# An antibody Fv against a CYTH domain-containing protein

A tryptophan on a strand, with charged residues nearby, marks this site on a CYTH domain-containing protein from a marine sediment metagenome. The structures and binding effects described here are a model's predictions, presumably reasonable but never measured.

Target: MKFKLNLAERLTLLNLIPKENNFSTLRIIRKFTKELGISDGEYKEFDIVQEGEKITWNVERGLKEKEFEIGEVANQLIVTALEKLDTDKKLEQVHFTIYEKFVKTEKE

Starting Fv: VH: EVHLVESGGGLVQPGRSLRLSCAASGFTSSHYTSHWVRQAPGKGLEWVSDISGSGSYIGYADSVKGRFTVSRDNAKNSLYLQMNSLRGEDTAIYYCAKSQAELSIGGITVEYVWGQGTTVTVSS VL: DIQMTQSPILLSASVGDRVTITCRASQSVSNSFNWYQQRTNGSPRLLIYAASNLASGVPSRFSGSGSGTDFTLTINSLQPDDEADYYCQQVDPDSPRTFGAGTRLEIK

Here is the predicted structure of the unmutated complex.
């Protein structure tokens, strides 16, 4: 399924995906992480700088959306992680738009 | 507290040059995108120029291309606007601004800070 | 260049009113769109970024909506301190950033 994601949404998803799973699923996570990850060219494009635990970028360039194909397994992992945050009352404002894109689209 | 102070404005004759400066203080990073925006007397805001934190992206309004040059000195946390071949229509208050998006443990923030402005008057 | 048509040019309203200001772009800017406030003798202040996101320290009675070409700034329950000039700006990084002509809001 195709999704349009800005830089903040991509970074949020990369932080959200589980780090532990069975081997078959970790292989899918590895592929997804590579595809969603920020390329060297994109560091220049977005003017990204990492300063310790902070990541900063150009406001306007970071708002530009790019299209990503997300497979069914990766999509389900994202939905499951977001729904767990919701159930645990741990959703934050940074999750709002990806919750709408992944959870509300899947649920009518 | 973050703070921007423009300087270098004044009265100049048409055809002359001026250099504006914008000094930044209280910022924890020198990597903000920097902006020049001007406002002619009694008129609206007009974008003049941007320069990215790295200096890799520079933009100018068509009305100033070839006459104005934006530059930055990250070691001094300073922004400059060199204005050559000044015209009457360049008369304005010139504002500097700085912007940055940030993701940290506390989430996403967008910072957009404006200076007080410096006045440029181009008149015979 | 992308033209920004802002209306009305002048708006007169009373404390407690709900007011709207509109801005139309000559071509789609997606959500690369900001609103600013400028009080008399003051510097501009960011109100809304990315079409609908409230800037830090801005009262919740301000809101922004729209995407693409049509954008609206809404002020609910107008306060005396809201007397100002208001500007829209498209901020597509691939084009010159252009402002609307401005709206002067006067409090009766």
């Amino acid at each position: 399924m195709k999704f349009k994601l800005n830089l903040a949404e991509r970074l949020t998803l990369l932080n959200l995906i589980p780090k532990e799973n069975n081997f078959s699923t970790l292989r899918i996570i590895r592929k997804f992480t590579k595809e969603l990850g920020i390329s060297d060219g994109e560091y220049k494009e977005f003017d990204i700088v990492q300063e310790g635990e902070k990541i900063t970028w150009n406001v306007e360039r970071g708002l530009k959306e790019k299209e990503f194909e997300i497979g069914e397994v990766a999509n389900q992992l994202i939905v499951t992680a977001l729904e767990k945050l919701d159930t645990d009352k741990k959703l934050e404002q940074v999750h709002f738009t990806i919750y709408e894109k992944f959870v509300k689209t899947e649920k009518e | 507290e973050v703070h921007l102070v423009e300087s270098g404005g004044g009265l100049v004759q048409p055809g002359r040059s001026l250099r504006l400066s914008c000094a930044a203080s209280g910022f924890t990073s020198s990597h903000y995108t920097s902006h020049w925006v001007r406002q002619a007397p009694g008129k609206g805001l007009e974008w003049v120029s941007d320069i990215s934190g790295s200096g890799s992206y520079i933009g100018y309004a068509d009305s100033v291309k070839g006459r104005f040059t934006v530059s930055r000195d990250n070691a001094k946390n300073s922004l400059y606007l060199q204005m050559n071949s000044l015209r009457g229509e360049d008369t304005a208050i010139y504002y500097c601004a700085k912007s940055q998006a940030e993701l940290s443990i506390g989430g996403i923030t967008v910072e957009y800070v404006w200076g007080q402005g410096t006045t440029v008057t181009v008149s015979s | 260049d992308i033209q920004m048509t802002q209306s009305p040019i002048l708006l007169s309203a009373s404390v407690g009113d709900r007011v709207t200001i509109t801005c139309r772009a000559s071509q789609s800017v997606s959500n690369s769109f900001n609103w600013y406030q400028q009080r008399t003798n003051g510097s501009p202040r960011l109100l809304i970024y990315a079409a609908s996101n409230l800037a830090s320290g801005v009262p919740s009675r301000f809101s922004g909506s729209g995407s693409g070409t049509d954008f609206t700034l809404t002020i609910n329950s107008l306060q005396p301190d809201d007397e100002a000039d208001y500007y829209c700006q498209q901020v597509d990084p691939d084009s010159p950033r252009t402002f609307g002509a401005g709206t002067r809001l006067e409090i009766k």

Numbering is sequential along each chain, and antibody residues are labelled heavy or light. Initially, CDR-H3 pairs its backbone with target Ile55 and Trp57, CDR-H2 hydrogen-bonds to target Asp47, and CDR-L3 meets target Glu60, Arg61 and Lys64. Each trial builds on the baseline, the best design so far, and only improvements carry forward.

## Trial 1

Heavy Glu102Ile renders the Fv neither more nor less potent in predicted binding. Both side chains lie against target Lys54 and Thr56, suggesting that this CDR-H3 position can do without its negative charge.

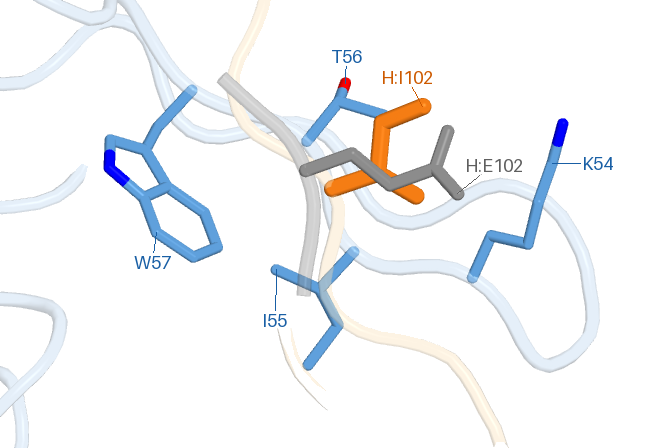
Heavy Glu102Ile, with the old side chain gray, the new one orange, and target Lys54 through Trp57 blue. Throughout, dashed lines are the polar contacts of just the one model drawn; the text follows the consensus of the predictions, so the two can differ.

## Trial 2

Heavy Ser29Arg/Ser104His with light Asn31Trp is expected to weaken binding. All three positions are peripheral. The arginine loses a faint contact with target Glu51, the histidine grazes target Glu53 but no longer Lys54, and the tryptophan only brushes target Leu63 and Glu65. These small shifts hardly explain the decline.

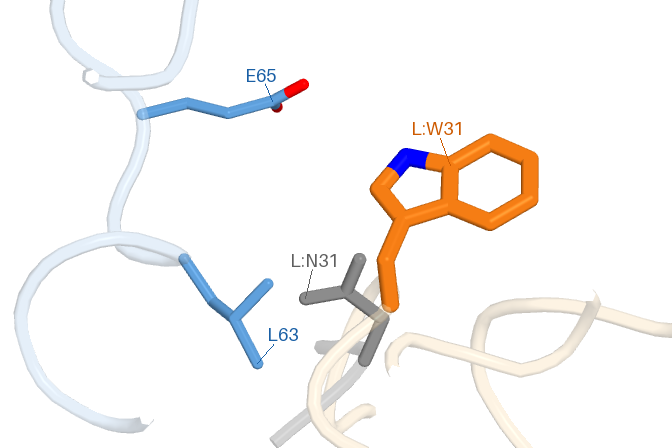
Light Asn31Trp beside target Leu63 and Glu65.

## Trial 3

After heavy Tyr57Phe, predicted affinity is about the same. Either CDR-H2 ring rests on target Glu45 and Arg61, so the hydroxyl appears dispensable.

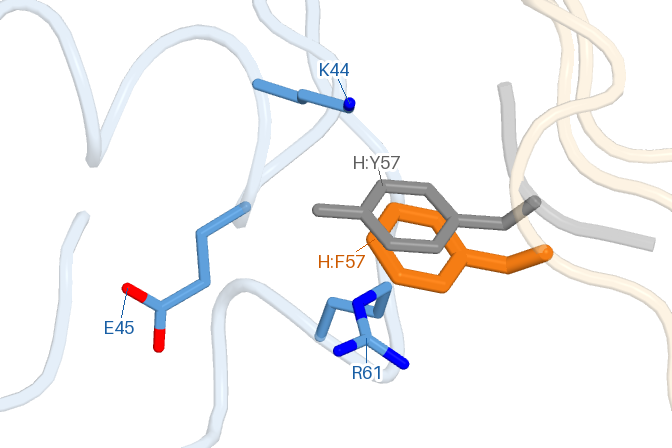
Heavy Tyr57Phe with target Lys44, Glu45 and Arg61.

## Trial 4

When heavy Gln100Tyr and light Asn53Ser enter the baseline, modelled binding holds steady. In CDR-H3, the tyrosine trades packing against target Thr56 for glancing contacts with target Trp57 and Val59. The CDR-L2 position makes no lasting contact either way.

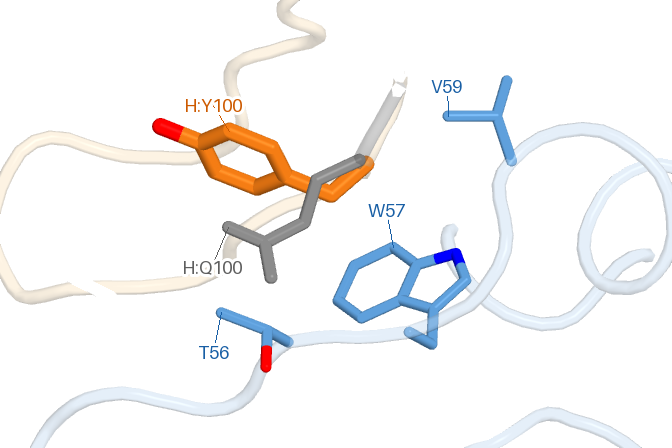
Heavy Gln100Tyr near target Thr56, Trp57 and Val59.

## Trial 5

Once light Val91Lys is in the sequence, computed affinity is essentially unchanged. This CDR-L3 lysine keeps valine's packing against target Glu60 and adds a salt bridge to it. Perhaps the cost of stripping water from both charges cancels their attraction.

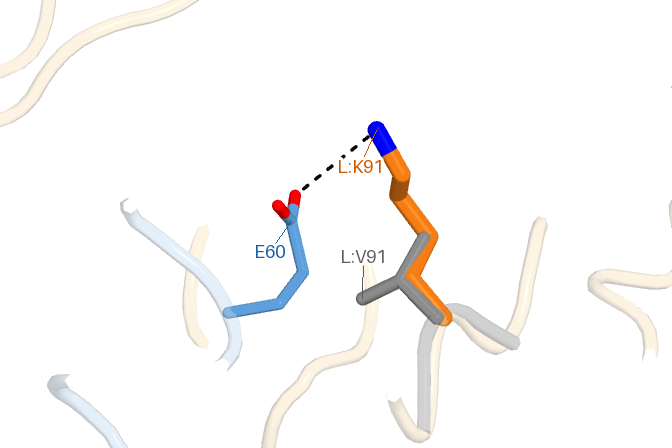
Light Val91Lys beside target Glu60.

## Trial 6

Heavy Ser52Asp/Ala101Arg/Leu103Gly renders the Fv far less potent in predicted binding. The complex cannot be placed reliably, leaving only the old contacts as clues. Glycine removes the leucine that lay against target Leu11 and Trp57, arginine may crowd target Trp57 and Val59, and the CDR-H2 aspartate may repel target Asp47. Any could contribute.

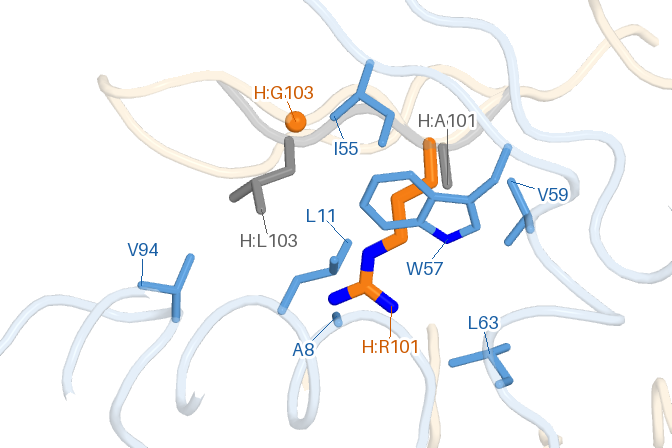
Heavy Ala101Arg/Leu103Gly amid target residues including Leu11, Ile55, Trp57 and Val59.

## Trial 7

Heavy Ile108Arg/Val110Ser with light Val91Ala is expected to weaken binding greatly. The arginine keeps target Ala8 but loses Val94, and the serine only skims target Val59, where valine was well seated. The alanine still meets target Glu60. Putting polar CDR-H3 side chains against nonpolar surfaces probably costs more than new packing elsewhere recovers.

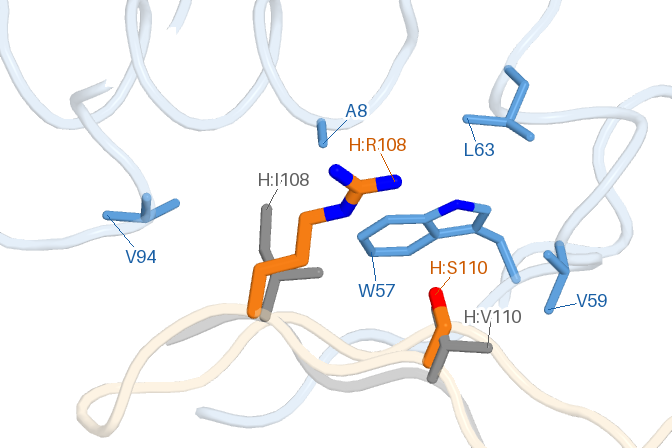
Heavy Ile108Arg/Val110Ser with target Ala8, Trp57, Val59, Leu63 and Val94.

## Trial 8

After heavy Val110Ile and light Val91Ile, modelled affinity is about the same. They retain their respective partners, target Val59 and Glu60, both of which heavy Tyr112 now also contacts. Each position seems to have room for an extra carbon.

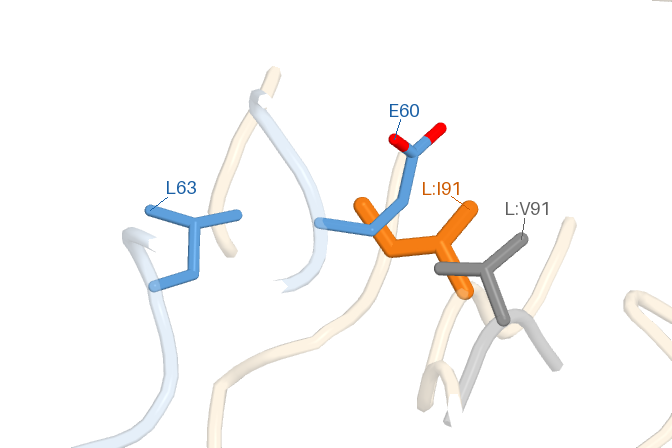
Light Val91Ile near target Glu60 and Leu63.

## Trial 9

When heavy Gly53Ala/Gln100Arg is introduced, predicted binding improves, and both mutations join the baseline. The CDR-H2 alanine preserves the backbone hydrogen bond to target Asp47 and adds packing against it. Arginine lies on target Thr56 as glutamine did, while heavy Tyr112 gains a hydrogen bond to target Glu60. A snugger fit or added positive charge at this acid-rich site may help, but the two cannot be separated.

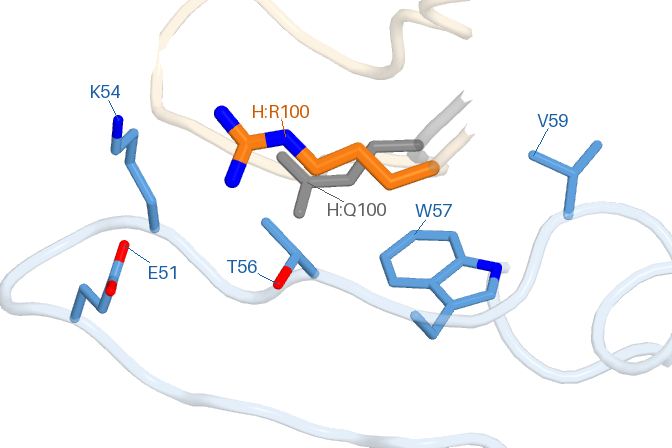
Heavy Gln100Arg among target Glu51, Lys54, Thr56, Trp57 and Val59.

## Trial 10

Once heavy His35Asn and light Val91His are in place, computed affinity is lower. The CDR-H1 position loses its faint touch on target Glu60, while the new histidine keeps valine's contact there. Light Arg97 gains a salt bridge to that glutamate, but light Pro93 stops packing against target Glu60 and Arg61, possibly a poor exchange.

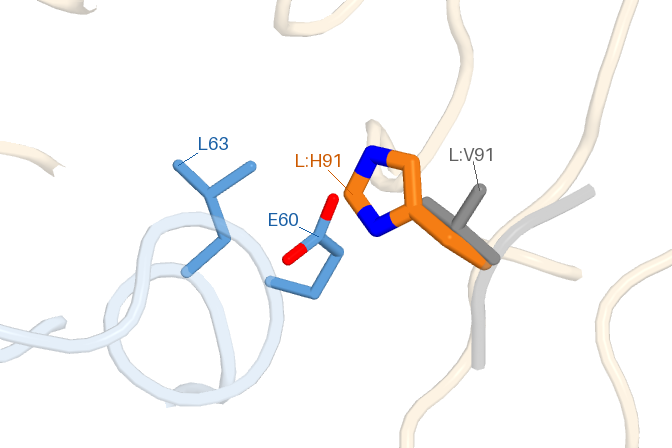
Light Val91His beside target Glu60 and Leu63.

## Trial 11

Heavy Gly107Lys renders the Fv more potent in predicted binding and is kept. Glycine had no stable contact, and lysine only brushes target Gln93 and Val94, but neighbouring heavy Ile108 gains a backbone hydrogen bond to target Gln93. The benefit may therefore be indirect, with the loss of a flexible glycine settling CDR-H3.

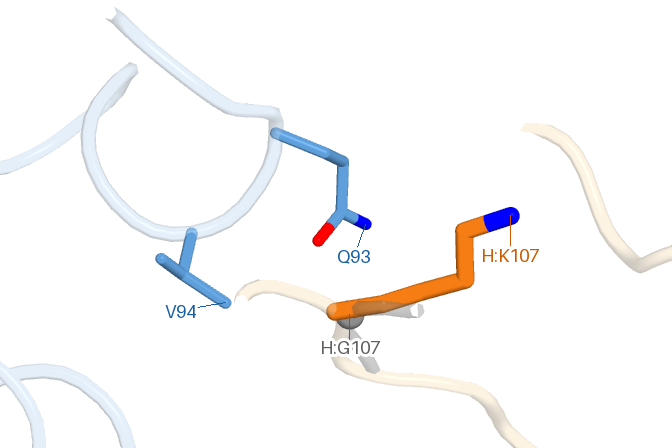
Heavy Gly107Lys near target Gln93 and Val94.

## Trial 12

Heavy Glu102Val/Ile105Arg with light Ser32Tyr is expected to improve binding, and all three carry forward. Arginine turns a marginal contact with target Glu53 into a salt bridge. The CDR-L1 tyrosine reaches target Leu63 and Lys64, where serine had no steady partner, and valine retains target Lys54 and Thr56. Heavy Leu103 and Ile108 also pick up target Ile55 and Trp57, respectively. Charge pairing and broader packing are plausible causes, though neither is isolated.

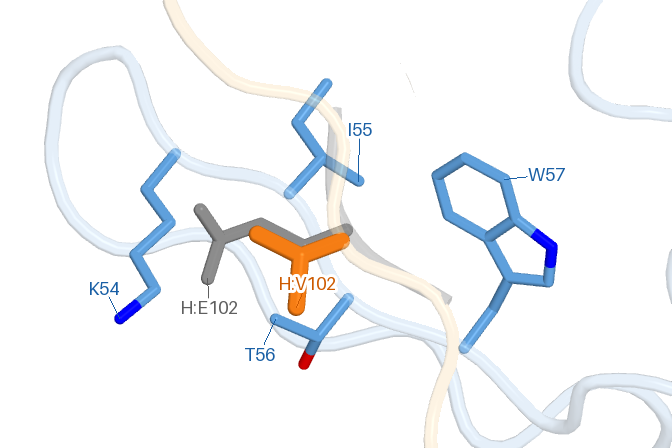
Heavy Glu102Val alongside target Lys54 through Trp57.

## Trial 13

After heavy Ala101Gly/Val110Phe, predicted affinity is far lower. Glycine keeps the backbone bond to target Trp57 but loses alanine's packing against that residue and target Val59, which phenylalanine still contacts. Despite some new contacts, CDR-H3 also loses hydrogen bonds to target Gln93 and Val94. A gap beside added bulk may shift the loop.

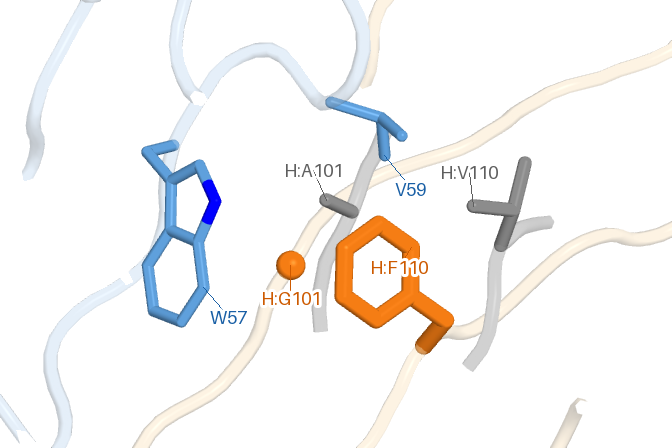
Heavy Ala101Gly/Val110Phe with target Trp57 and Val59.

## Trial 14

When heavy Val102Thr/Val110Ala and light Pro93Val enter the baseline, modelled binding declines. All three keep their packing partners, but the proline's backbone hydrogen bond to target Arg61 disappears. A looser CDR-L3, or thinner coverage of target Val59 by alanine, may outweigh the polar contacts gained elsewhere.

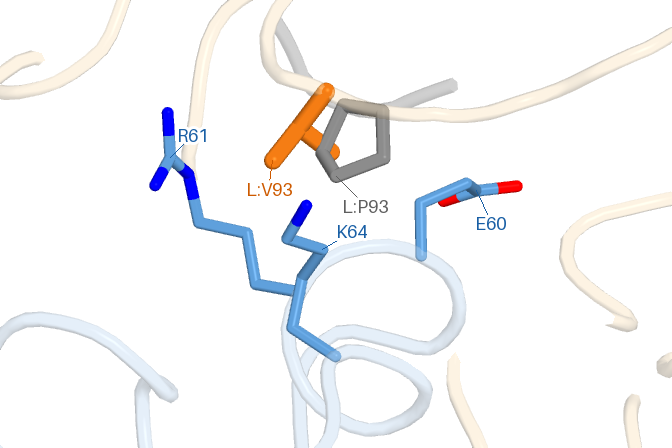
Light Pro93Val beside target Glu60, Arg61 and Lys64.

## Trial 15

Once heavy Ala101Trp and light Val91Lys are present, computed affinity is far lower. Tryptophan keeps alanine's contacts and reaches target Leu63, but heavy Ile108 and Val110 come away from target Trp57 and Val59, respectively. The light-chain position loses target Glu60. Since the lysine alone was neutral on an earlier baseline, crowding by tryptophan is the likelier cause.

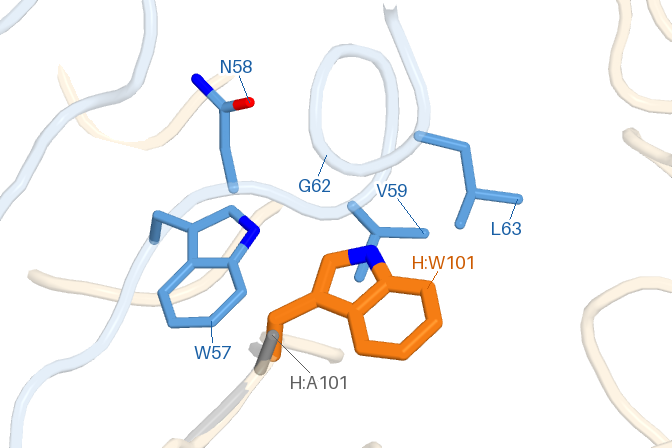
Heavy Ala101Trp among target Trp57, Asn58, Val59, Gly62 and Leu63.

## Trial 16

Heavy Leu103Phe renders the Fv neither more nor less potent in predicted binding. The new residue retains target Leu11, Trp57 and the backbone bond to Ile55, and adds target Thr12 and Asn15. Lost CDR-H3 hydrogen bonds to target Gln93 and Val94 may offset that wider reach.

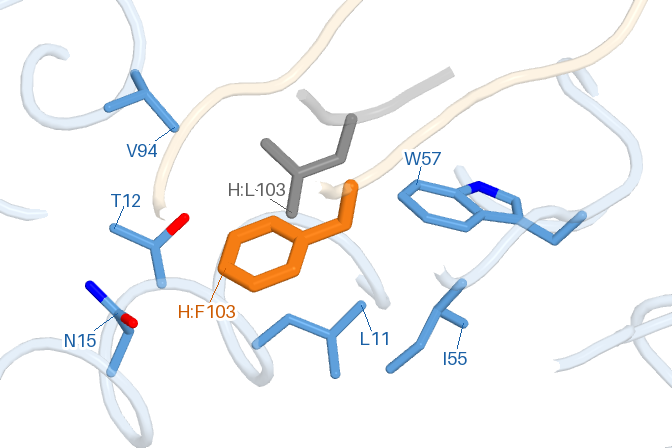
Heavy Leu103Phe amid target residues including Leu11, Thr12, Asn15 and Trp57.

## What the target wants

The best design comes from trial 12. It carries heavy Gly53Ala/Gln100Arg/Glu102Val/Ile105Arg/Gly107Lys and light Ser32Tyr, and is predicted to bind far better than the start.

Final Fv: VH: EVHLVESGGGLVQPGRSLRLSCAASGFTSSHYTSHWVRQAPGKGLEWVSDISASGSYIGYADSVKGRFTVSRDNAKNSLYLQMNSLRGEDTAIYYCAKSRAVLSRGKITVEYVWGQGTTVTVSS VL: DIQMTQSPILLSASVGDRVTITCRASQSVSNYFNWYQQRTNGSPRLLIYAASNLASGVPSRFSGSGSGTDFTLTINSLQPDDEADYYCQQVDPDSPRTFGAGTRLEIK

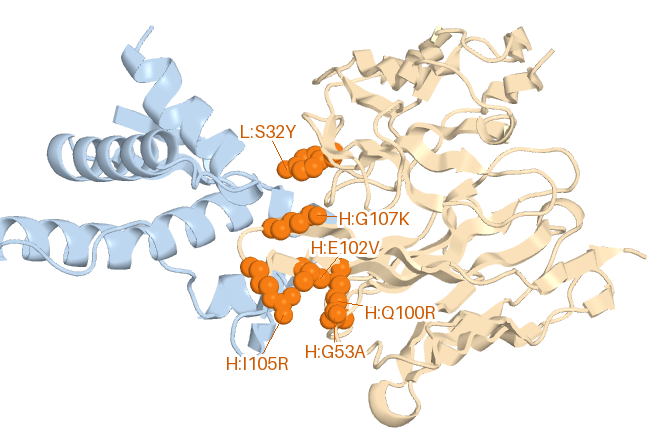
The final complex, with the target pale blue, the Fv pale orange and the mutated side chains as orange spheres.

The predictions favor a CDR-H3 that pairs its backbone with target Ile55 and Trp57 and fits nonpolar side chains closely around target Trp57 and Val59: small heavy Ala101, with aliphatic heavy Leu103, Ile108 and Val110. Flanking this core, they support an aromatic ring at heavy 57 and keeping light Pro93.

At the rim, the favored designs set heavy Ala53 against target Asp47, heavy Arg100 on Thr56, heavy Arg105 opposite Glu53, and light Tyr32 over target Leu63 and Lys64. These arrive in combinations, and only heavy Gly107Lys shows a predicted gain alone. Heavy 102 tolerates either an acidic or an aliphatic side chain.

The predictions disfavor combinations that resize heavy 101, strip the side chain from heavy 103, or make heavy 108 and 110 polar. Extra contacts seem to pay only while the existing core stays seated.